# Fitting an antibody to the surface of a DUF559 protein

The antibody in this tutorial covers a mixed surface on a DUF559 domain-containing protein from an unclassified Sphingomonas: one side of a helix, a neighboring stretch of strand and loop with exposed prolines, and a patch of aromatic and basic side chains. Every structure and outcome here is computed, and no binding has been measured.

Target sequence: MRLYQNQPAGTVDQLRALRRTPTDAEKRLREVLREGLPSYKWRFQVPIGPYRVDFLCFSERLVIEVDGGQHAEAAEYDAARTRFLESEGYRVLRFWNHEVLGNTDGVVAEVARHLKGADQ

Starting antibody Fv: VH: QVQLEQSGAEVKKPGSSVKVSCKASGPNSIYFFISWVRQAPGQGLEWMGRIYPPADWINYAQKFQGRVTFTADKSTATSYMELRSLKSEDTAVYYCARLALLPSPDHPNVWGLGTTVTVSS VL: DIVMTQSPLSLPVIPGEPASISCRSSQSLVDSNGDNILDWYLQKPGQSPQLLIYLNSDRASGVPDRFSGSGSGTDFTLTISRVEAEDVGVYYCLQNTQQPPLTFGGGTKLEIK

The predicted pose of the binder on its target:
Amino acid sequence: MRLYQNQPAGTVDQLRALRRTPTDAEKRLREVLREGLPSYKWRFQVPIGPYRVDFLCFSERLVIEVDGGQHAEAAEYDAARTRFLESEGYRVLRFWNHEVLGNTDGVVAEVARHLKGADQ
Amino acid sequence: QVQLEQSGAEVKKPGSSVKVSCKASGPNSIYFFISWVRQAPGQGLEWMGRIYPPADWINYAQKFQGRVTFTADKSTATSYMELRSLKSEDTAVYYCARLALLPSPDHPNVWGLGTTVTVSS
Amino acid sequence: DIVMTQSPLSLPVIPGEPASISCRSSQSLVDSNGDNILDWYLQKPGQSPQLLIYLNSDRASGVPDRFSGSGSGTDFTLTISRVEAEDVGVYYCLQNTQQPPLTFGGGTKLEIK
């Protein structure tokens, strides 16, 4: 990163881009997506444009983000991130860490609902 | 669908600067990295860098660091590449392009038609 | 920087016959998901480059199935199962890891004999 010519607007995006170790919730969701929805190709920590997304199913254009609450103060950054992903044709699902860890079956069911186009 | 429209050919003298424009048209036309790629006559493709207009996130290839500046005007969906201190070896076709990791039929990797820049005395 | 080396530099072919183009990278292009982040482009005479293959093996929309990509790690091959006259041009590989700089191979010119 060149500080003068690459003066990024948000430091939260850079911190998320530098994250290389998954959280416990991310590890758990990775396991259950692979075991519970094995007919889909799941990708993790994927660079899409200027962002690195937590989970991706490209064939379904579905992005899954798992939030720990630490970046609740970055609401504008999250909105810009979502606008970008939606402009690229992705649907974005967001879950809290505690939802993934405490209601894993509910999270997988909600993900599955979006994969089948169940509302169409 | 997004299209990239580039400014016309330019003839420049050594030591001057050139500023090439790249206007994106179509839906969501500012929400992707614009890469700049050049091709000298009879030569291959050379990536110069990229800009993400909504956030001013820029990367320059090391070879061009200090001589090139990328800018963007979000209100007109137009990106610019300015190359300074031109030399004869900067004679090339300059392209703007989308080089996404995961292109799709609705969001393909598109290239402008190129802008020929000729540097001669 | 990742150096991309293509071979051959020029490839004359007879229409209807297969062709193969090699691309080698100076370091592995495999990401943490096991994907090979290697694209193939064709630049037809007088035109801008057009994408043929992304992620080493996935055809871009509208690209005929006679084009296929294979290989992994540092060694990649573009194969055209039956060359047609419209396939003439210069083929470039691109490492598209999204970790700047992005780098192209030197190109392979495919010509009809």

Antibody residues carry the prefix H: (heavy) or L: (light), and target residues have none. Numbering runs sequentially along each chain, with no antibody scheme applied.

At the start, CDR-H1 lies against S87 on the target helix and the G49–P50 loop, while H:Y52 and H:W57 of CDR-H2 gather around P50. CDR-H3 reaches P47, F58 and E88, and the light chain meets R43, F44, P47 and F58. Each step makes a mutation in the reference, the best design so far, and is judged against it.

## CDR-H1 and CDR-H2

Step 1 makes H:F33->L in CDR-H1, which is predicted to stabilize the complex. The phenylalanine rests on G49 and P50, whereas the leucine meets F84 on the helix. The antibody shifts, bringing H:Y31 against R83 and H:F32 against S87, while H:L101 leaves P47. A smaller hydrophobic side chain may let the loop settle better along the helix. This design becomes the reference.

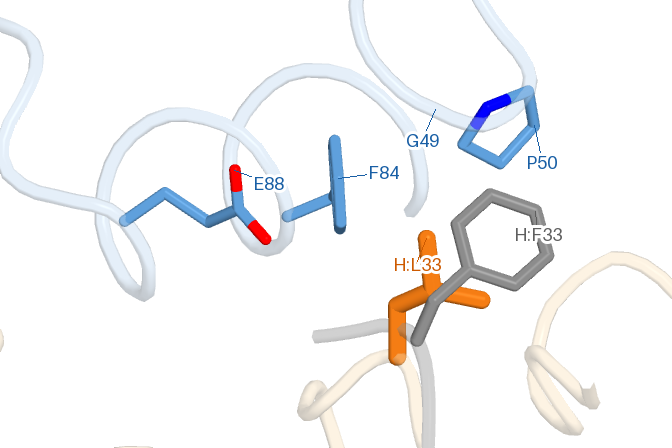
H:F33->L with the old binder laid onto the new pose, showing the old side chain in gray, the new one in orange, and target G49, P50, F84 and E88 in blue. Dashes in these pictures mark polar contacts in a single prediction; the description keeps to bonds found in a majority of the models.

In step 2, H:P53->I in CDR-H2 is predicted to diminish binding. Neither residue keeps a steady contact with the target, yet the pose moves, H:L33 comes off F84 and H:F32 comes off S87. The effect is presumably indirect, perhaps through the way isoleucine fits into the loop. The proline stays.

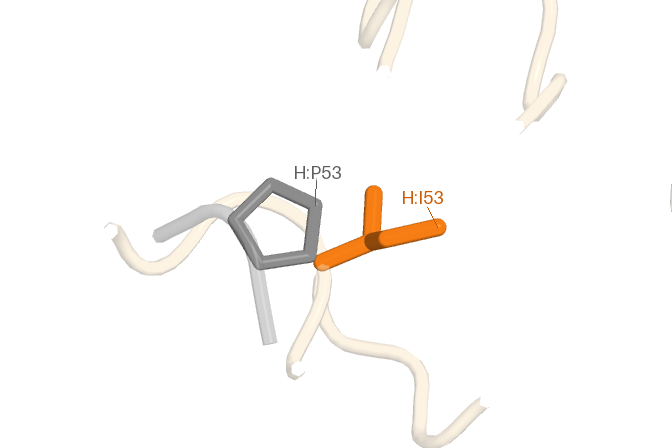
H:P53->I with the old binder laid onto the new pose and no target residue near enough to draw.

## CDR-H3, from the helix end to F58

With H:H107->V in step 3, the antibody is less likely to bind, by the model. The histidine lies across E88 and G89, where the target helix ends, but valine reaches only E88. The antibody moves, and the hydrogen bond from L:Y54 to R61 is among the losses. Valine may be too short to cover the helix end, and the reference keeps its histidine.

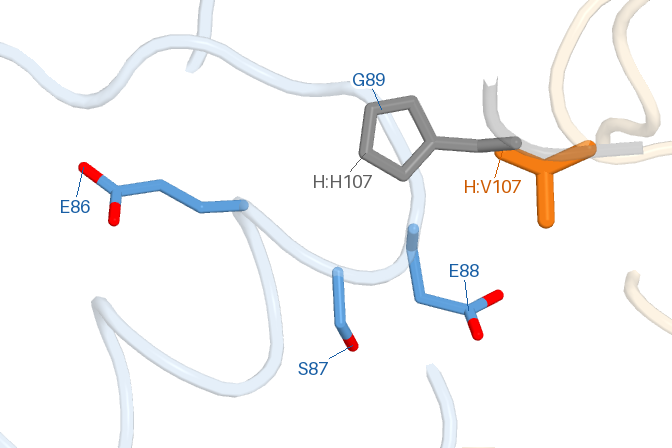
H:H107->V beside target E86, S87, E88 and G89.

Step 4, H:L102->D, is predicted to destabilize the complex severely. Leucine nestles among F58, R61 and Y90. Aspartate still touches F58 and forms a salt bridge with R61, but R61 loses its hydrogen bonds to L:Y54 and the H:P103 backbone. The salt bridge probably cannot repay the cost of stripping water from a charge in this largely aromatic site. The mutation is dropped.

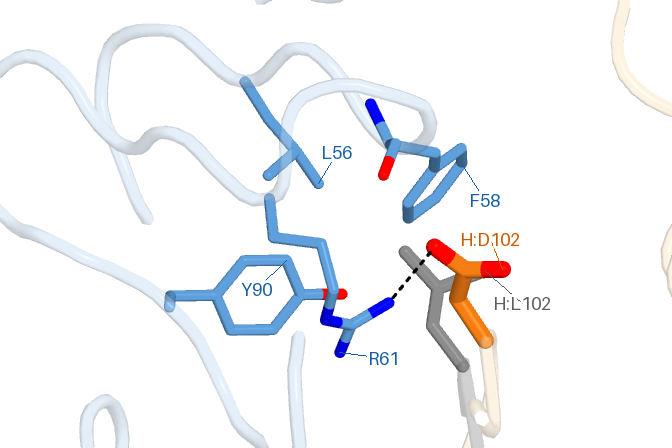
H:L102->D among target L56, F58, R61 and Y90.

## CDR-H2 between P50 and F84

Step 5 introduces H:Y52->E, and predicted binding diminishes sharply. The tyrosine spans P50, Y51 and F84 and hydrogen bonds to the backbone of A80, linking the target's loop and helix. Of these, glutamate keeps only P50, and it pairs with R16 as the pose shifts. CDR-H1 also loses contacts at R83 and S87, so the new charge pair may draw the antibody out of its seat. The reference is unchanged.

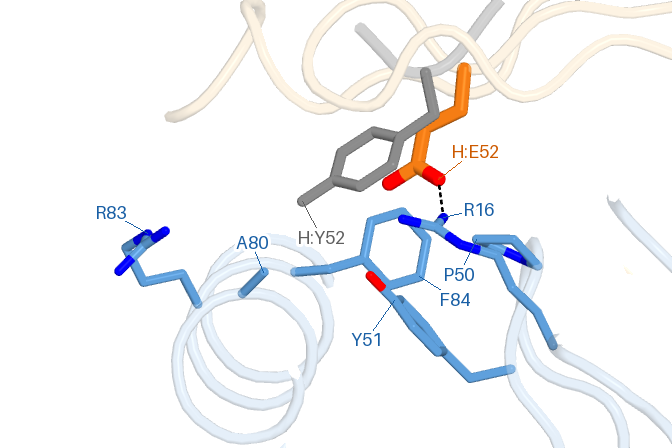
H:Y52->E with target R16, P50, Y51, A80, R83 and F84.

H:Y52->R, in step 6, leaves the antibody far less likely to bind, by the model. Arginine reaches F84 and hydrogen bonds to Y51 but gives up P50 and A80. The pose changes, separating H:L33 from F84 and H:F32 from S87. As with glutamate, the damage plausibly comes from unsettling CDR-H1 next door. Tyrosine is retained.

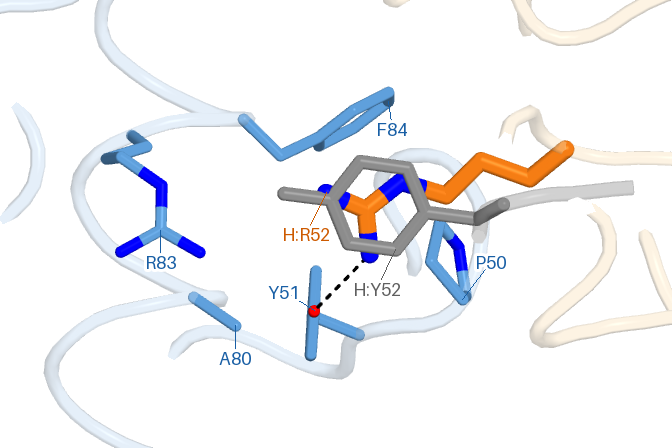
H:Y52->R with target P50, Y51, A80, R83 and F84.

Step 7 tries H:Y52->D, which leaves predicted binding about the same. Aspartate stays against both P50 and F84, and the pose holds. The bond to A80 and contacts with N6 and Q7 disappear, but H:Y31 gains A80, H:A55 gains P50 and H:W57 gains Y4. These neighbors appear to make up for the missing ring. Without a gain, the mutation is not carried forward.

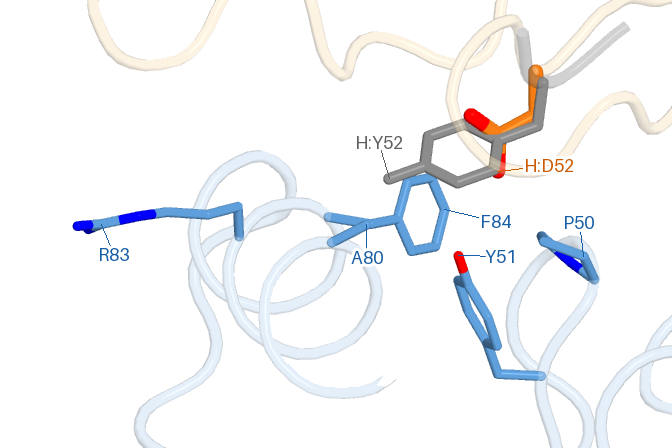
H:Y52->D with target P50, Y51, A80, R83 and F84.

## The F58 patch and the rim of CDR-H2

In step 8, H:L102->Y in CDR-H3 is predicted to destabilize the complex. Tyrosine keeps F58 but lies toward R43, V46 and L56 instead of R61 and Y90. The antibody shifts, with L:L55 leaving F58 and L:Y54 losing its bond to R61. The ring seems too large for the space that leucine fills, and leucine stays.

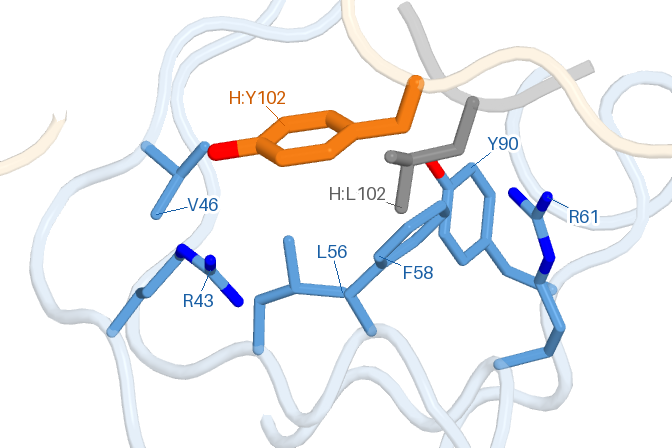
H:L102->Y among target R43, V46, L56, F58, R61 and Y90.

After H:P53->L in step 9, the antibody is about as likely to bind as the reference, by the model. This CDR-H2 position still has no lasting target contact. Contacts with N6, Q7 and R61 lapse elsewhere, but the pose holds, so proline itself is not essential. Isoleucine branches closer to the backbone than leucine, which might explain their different outcomes. The reference stands.

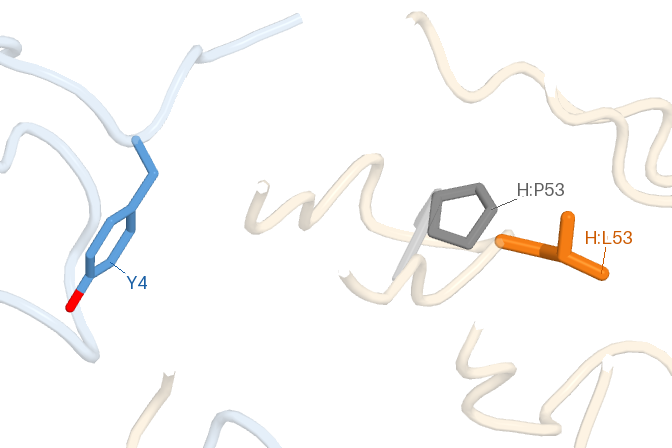
H:P53->L near target Y4.

Step 10 makes the adjacent mutation H:P54->D, with little change in the predicted stability of the complex. Proline only grazes A80, while aspartate forms a salt bridge with R83. Meanwhile H:Y52 loses Y51 and its bond to A80, and H:F32 leaves S87. Gain and losses apparently cancel, and the mutation is set aside.

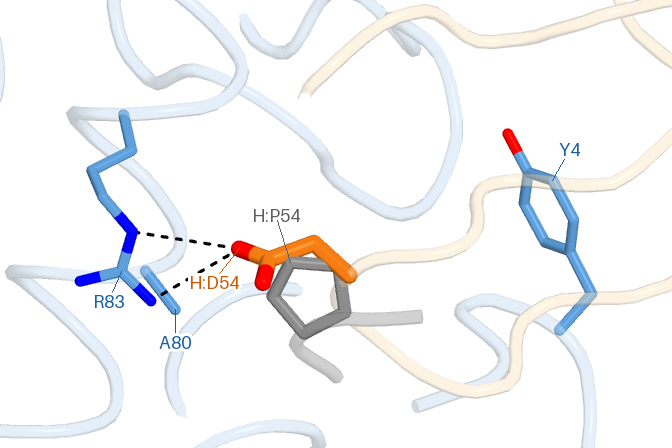
H:P54->D with target Y4, A80 and R83.

Step 11, H:A55->K in the same loop, is predicted to boost binding. Alanine brushes Y51, and lysine extends that light touch to E76, Y77 and A80. As the pose adjusts, H:Y52 gains a hydrogen bond to Y51, H:W57 settles against Y51 and H:Y31 meets A80, although backbone bonds to Q7 and S87 are lost. The lysine's own contacts hardly explain the result, so the benefit may come from the refitting of its neighbors. The reference now carries H:F33->L/H:A55->K.

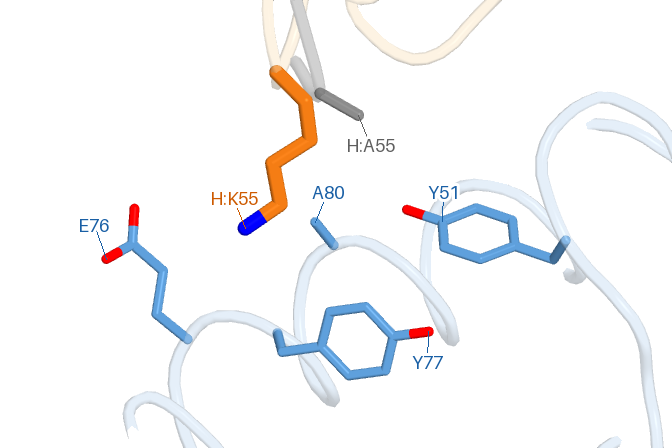
H:A55->K with target Y51, E76, Y77 and A80.

## The hydrophobic surfaces at F84 and F58

Step 12 applies H:Y52->D to the new reference, where it is predicted to destabilize the complex greatly. Aspartate holds only P50, giving up the tyrosine's contacts with Y51, A80 and F84. This time the pose moves, and H:Y31 and H:F32 lose their packing along the helix. The same mutation is neutral in step 7, which suggests that the arrangement with H:K55 depends more on the tyrosine. Tolerance in one background need not transfer to another, and the mutation is discarded.

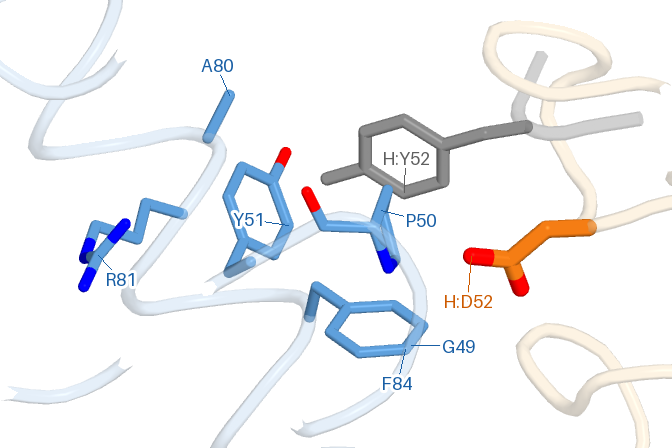
H:Y52->D with target G49, P50, Y51, A80, R81 and F84.

With H:Y52->K in step 13, the model finds binding much less likely. Lysine keeps P50 but turns to Y4, abandoning Y51, A80 and F84. In the shifted pose H:N28 hydrogen bonds to S87 and E88, while H:Y31 loses A80 and R83 and H:F32 loses S87. The new polar contacts seem a poor substitute for a side chain spanning P50 and F84. Tyrosine remains.

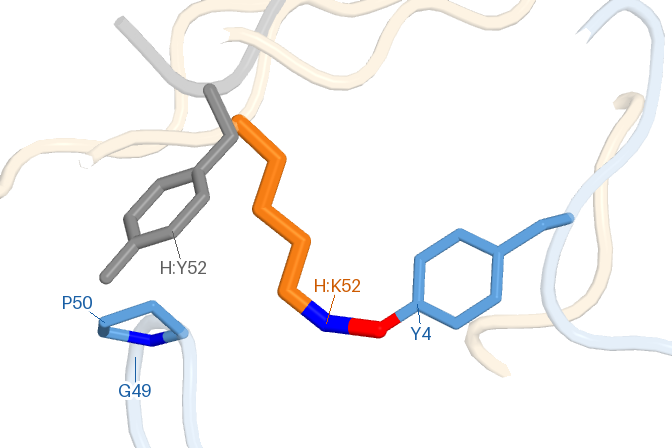
H:Y52->K with the old binder laid onto the new pose, beside target Y4, G49 and P50.

Step 14 repeats H:L102->Y, now alongside H:K55, and it is predicted to diminish binding. The ring again trades R61 and Y90 for V46 and L56. L:D35 and L:L55 come away from F58, though L:Y54 moves onto it and H:R98 gains a salt bridge with E88. A similar result in both backgrounds supports the idea that leucine's shape suits this site, and it is kept.

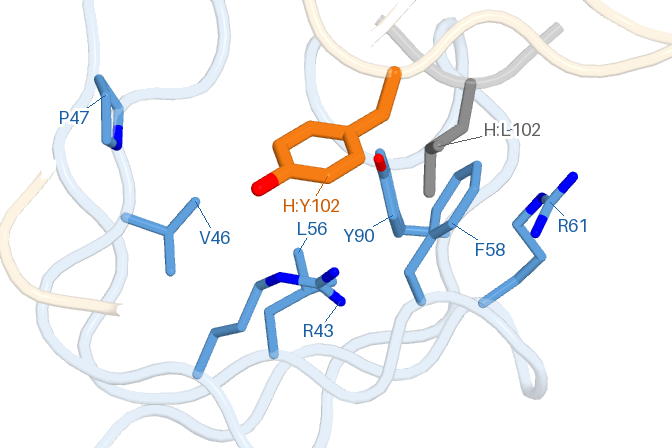
H:L102->Y among target R43, V46, P47, L56, F58, R61 and Y90.

## The edges near S87 and N6

In step 15, H:F32->L in CDR-H1 is predicted neither to stabilize nor to destabilize the complex appreciably. Phenylalanine rests on S87, which leucine only skims, and elsewhere H:K55 gains a salt bridge with D78. Either the ring contributes little or the new pair offsets its loss. The reference does not change.

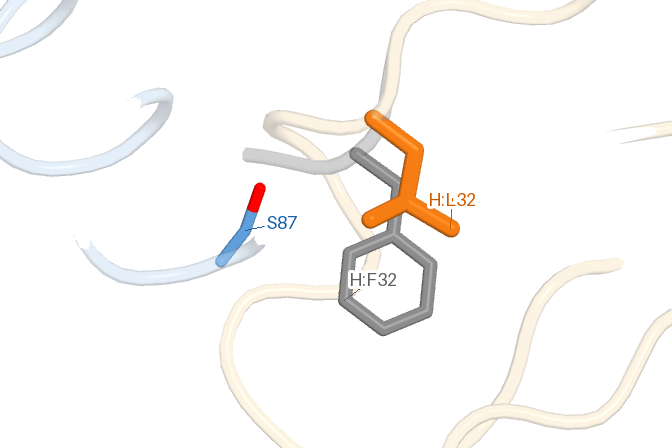
H:F32->L beside target S87.

Step 16 makes H:I58->M in CDR-H2, and predicted binding holds roughly steady. Isoleucine makes glancing contact with N6, Q7 and P8, and methionine does so with N6 and Q7. Neither side chain appears to engage this loop enough to matter, and isoleucine stays.

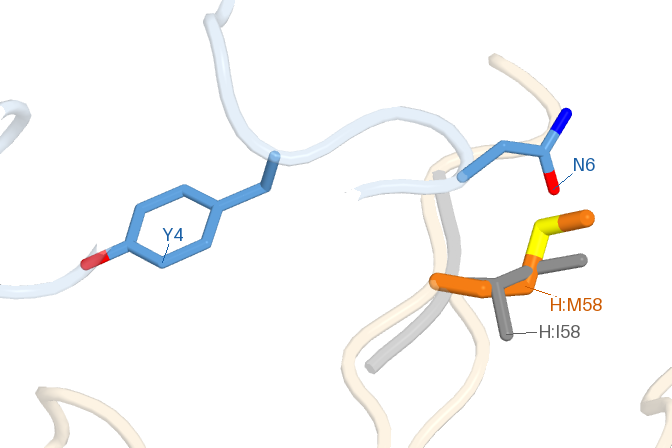
H:I58->M near target Y4 and N6.

## The whole interface

The best design is that of step 11, H:F33->L/H:A55->K. By the model it is far more likely to bind than the starting antibody, and its interface is predicted with confidence.

Final antibody Fv: VH: QVQLEQSGAEVKKPGSSVKVSCKASGPNSIYFLISWVRQAPGQGLEWMGRIYPPKDWINYAQKFQGRVTFTADKSTATSYMELRSLKSEDTAVYYCARLALLPSPDHPNVWGLGTTVTVSS VL: DIVMTQSPLSLPVIPGEPASISCRSSQSLVDSNGDNILDWYLQKPGQSPQLLIYLNSDRASGVPDRFSGSGSGTDFTLTISRVEAEDVGVYYCLQNTQQPPLTFGGGTKLEIK

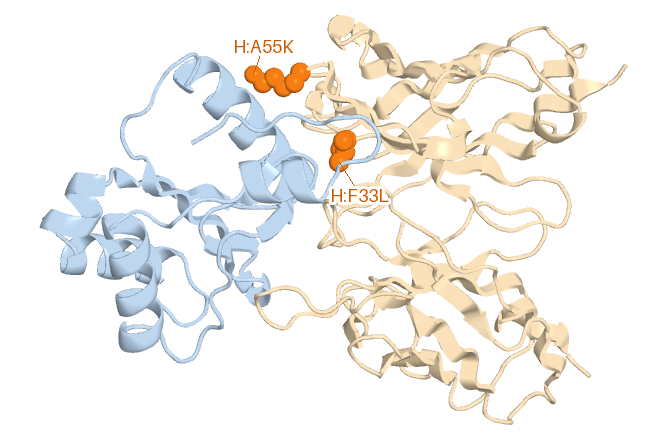
The whole final complex, with the target in pale blue, the binder in pale orange and the side chains from H:F33->L/H:A55->K as orange spheres.

The predictions favor a binder that holds the target's G49–Y51 stretch and the A80–E88 helix together. Leucine at H:33 suits this junction better than phenylalanine, and tyrosine at H:52 is the most dependable choice tried, covering P50, Y51 and F84 while supplying hydrogen bonds. Lysine is preferred to alanine at H:55, probably for its effect on its neighbors. In CDR-H3, the model favors a medium-sized aliphatic side chain at H:102 against F58, R61 and Y90, and histidine over valine at H:107. The light chain adds contacts around K41, R43, P47 and F58, though no mutation tests them.

The predictions argue against aspartate or a bulky tyrosine at H:102, isoleucine at H:53, and charged residues at H:52, where only aspartate is tolerated, and only before H:A55->K. Positions H:32, H:54 and H:58 accept the replacements tried without benefit. A new salt bridge is not enough on this surface: those made from H:52, H:54 and H:102 each come with the loss of existing contacts, and none improves predicted binding.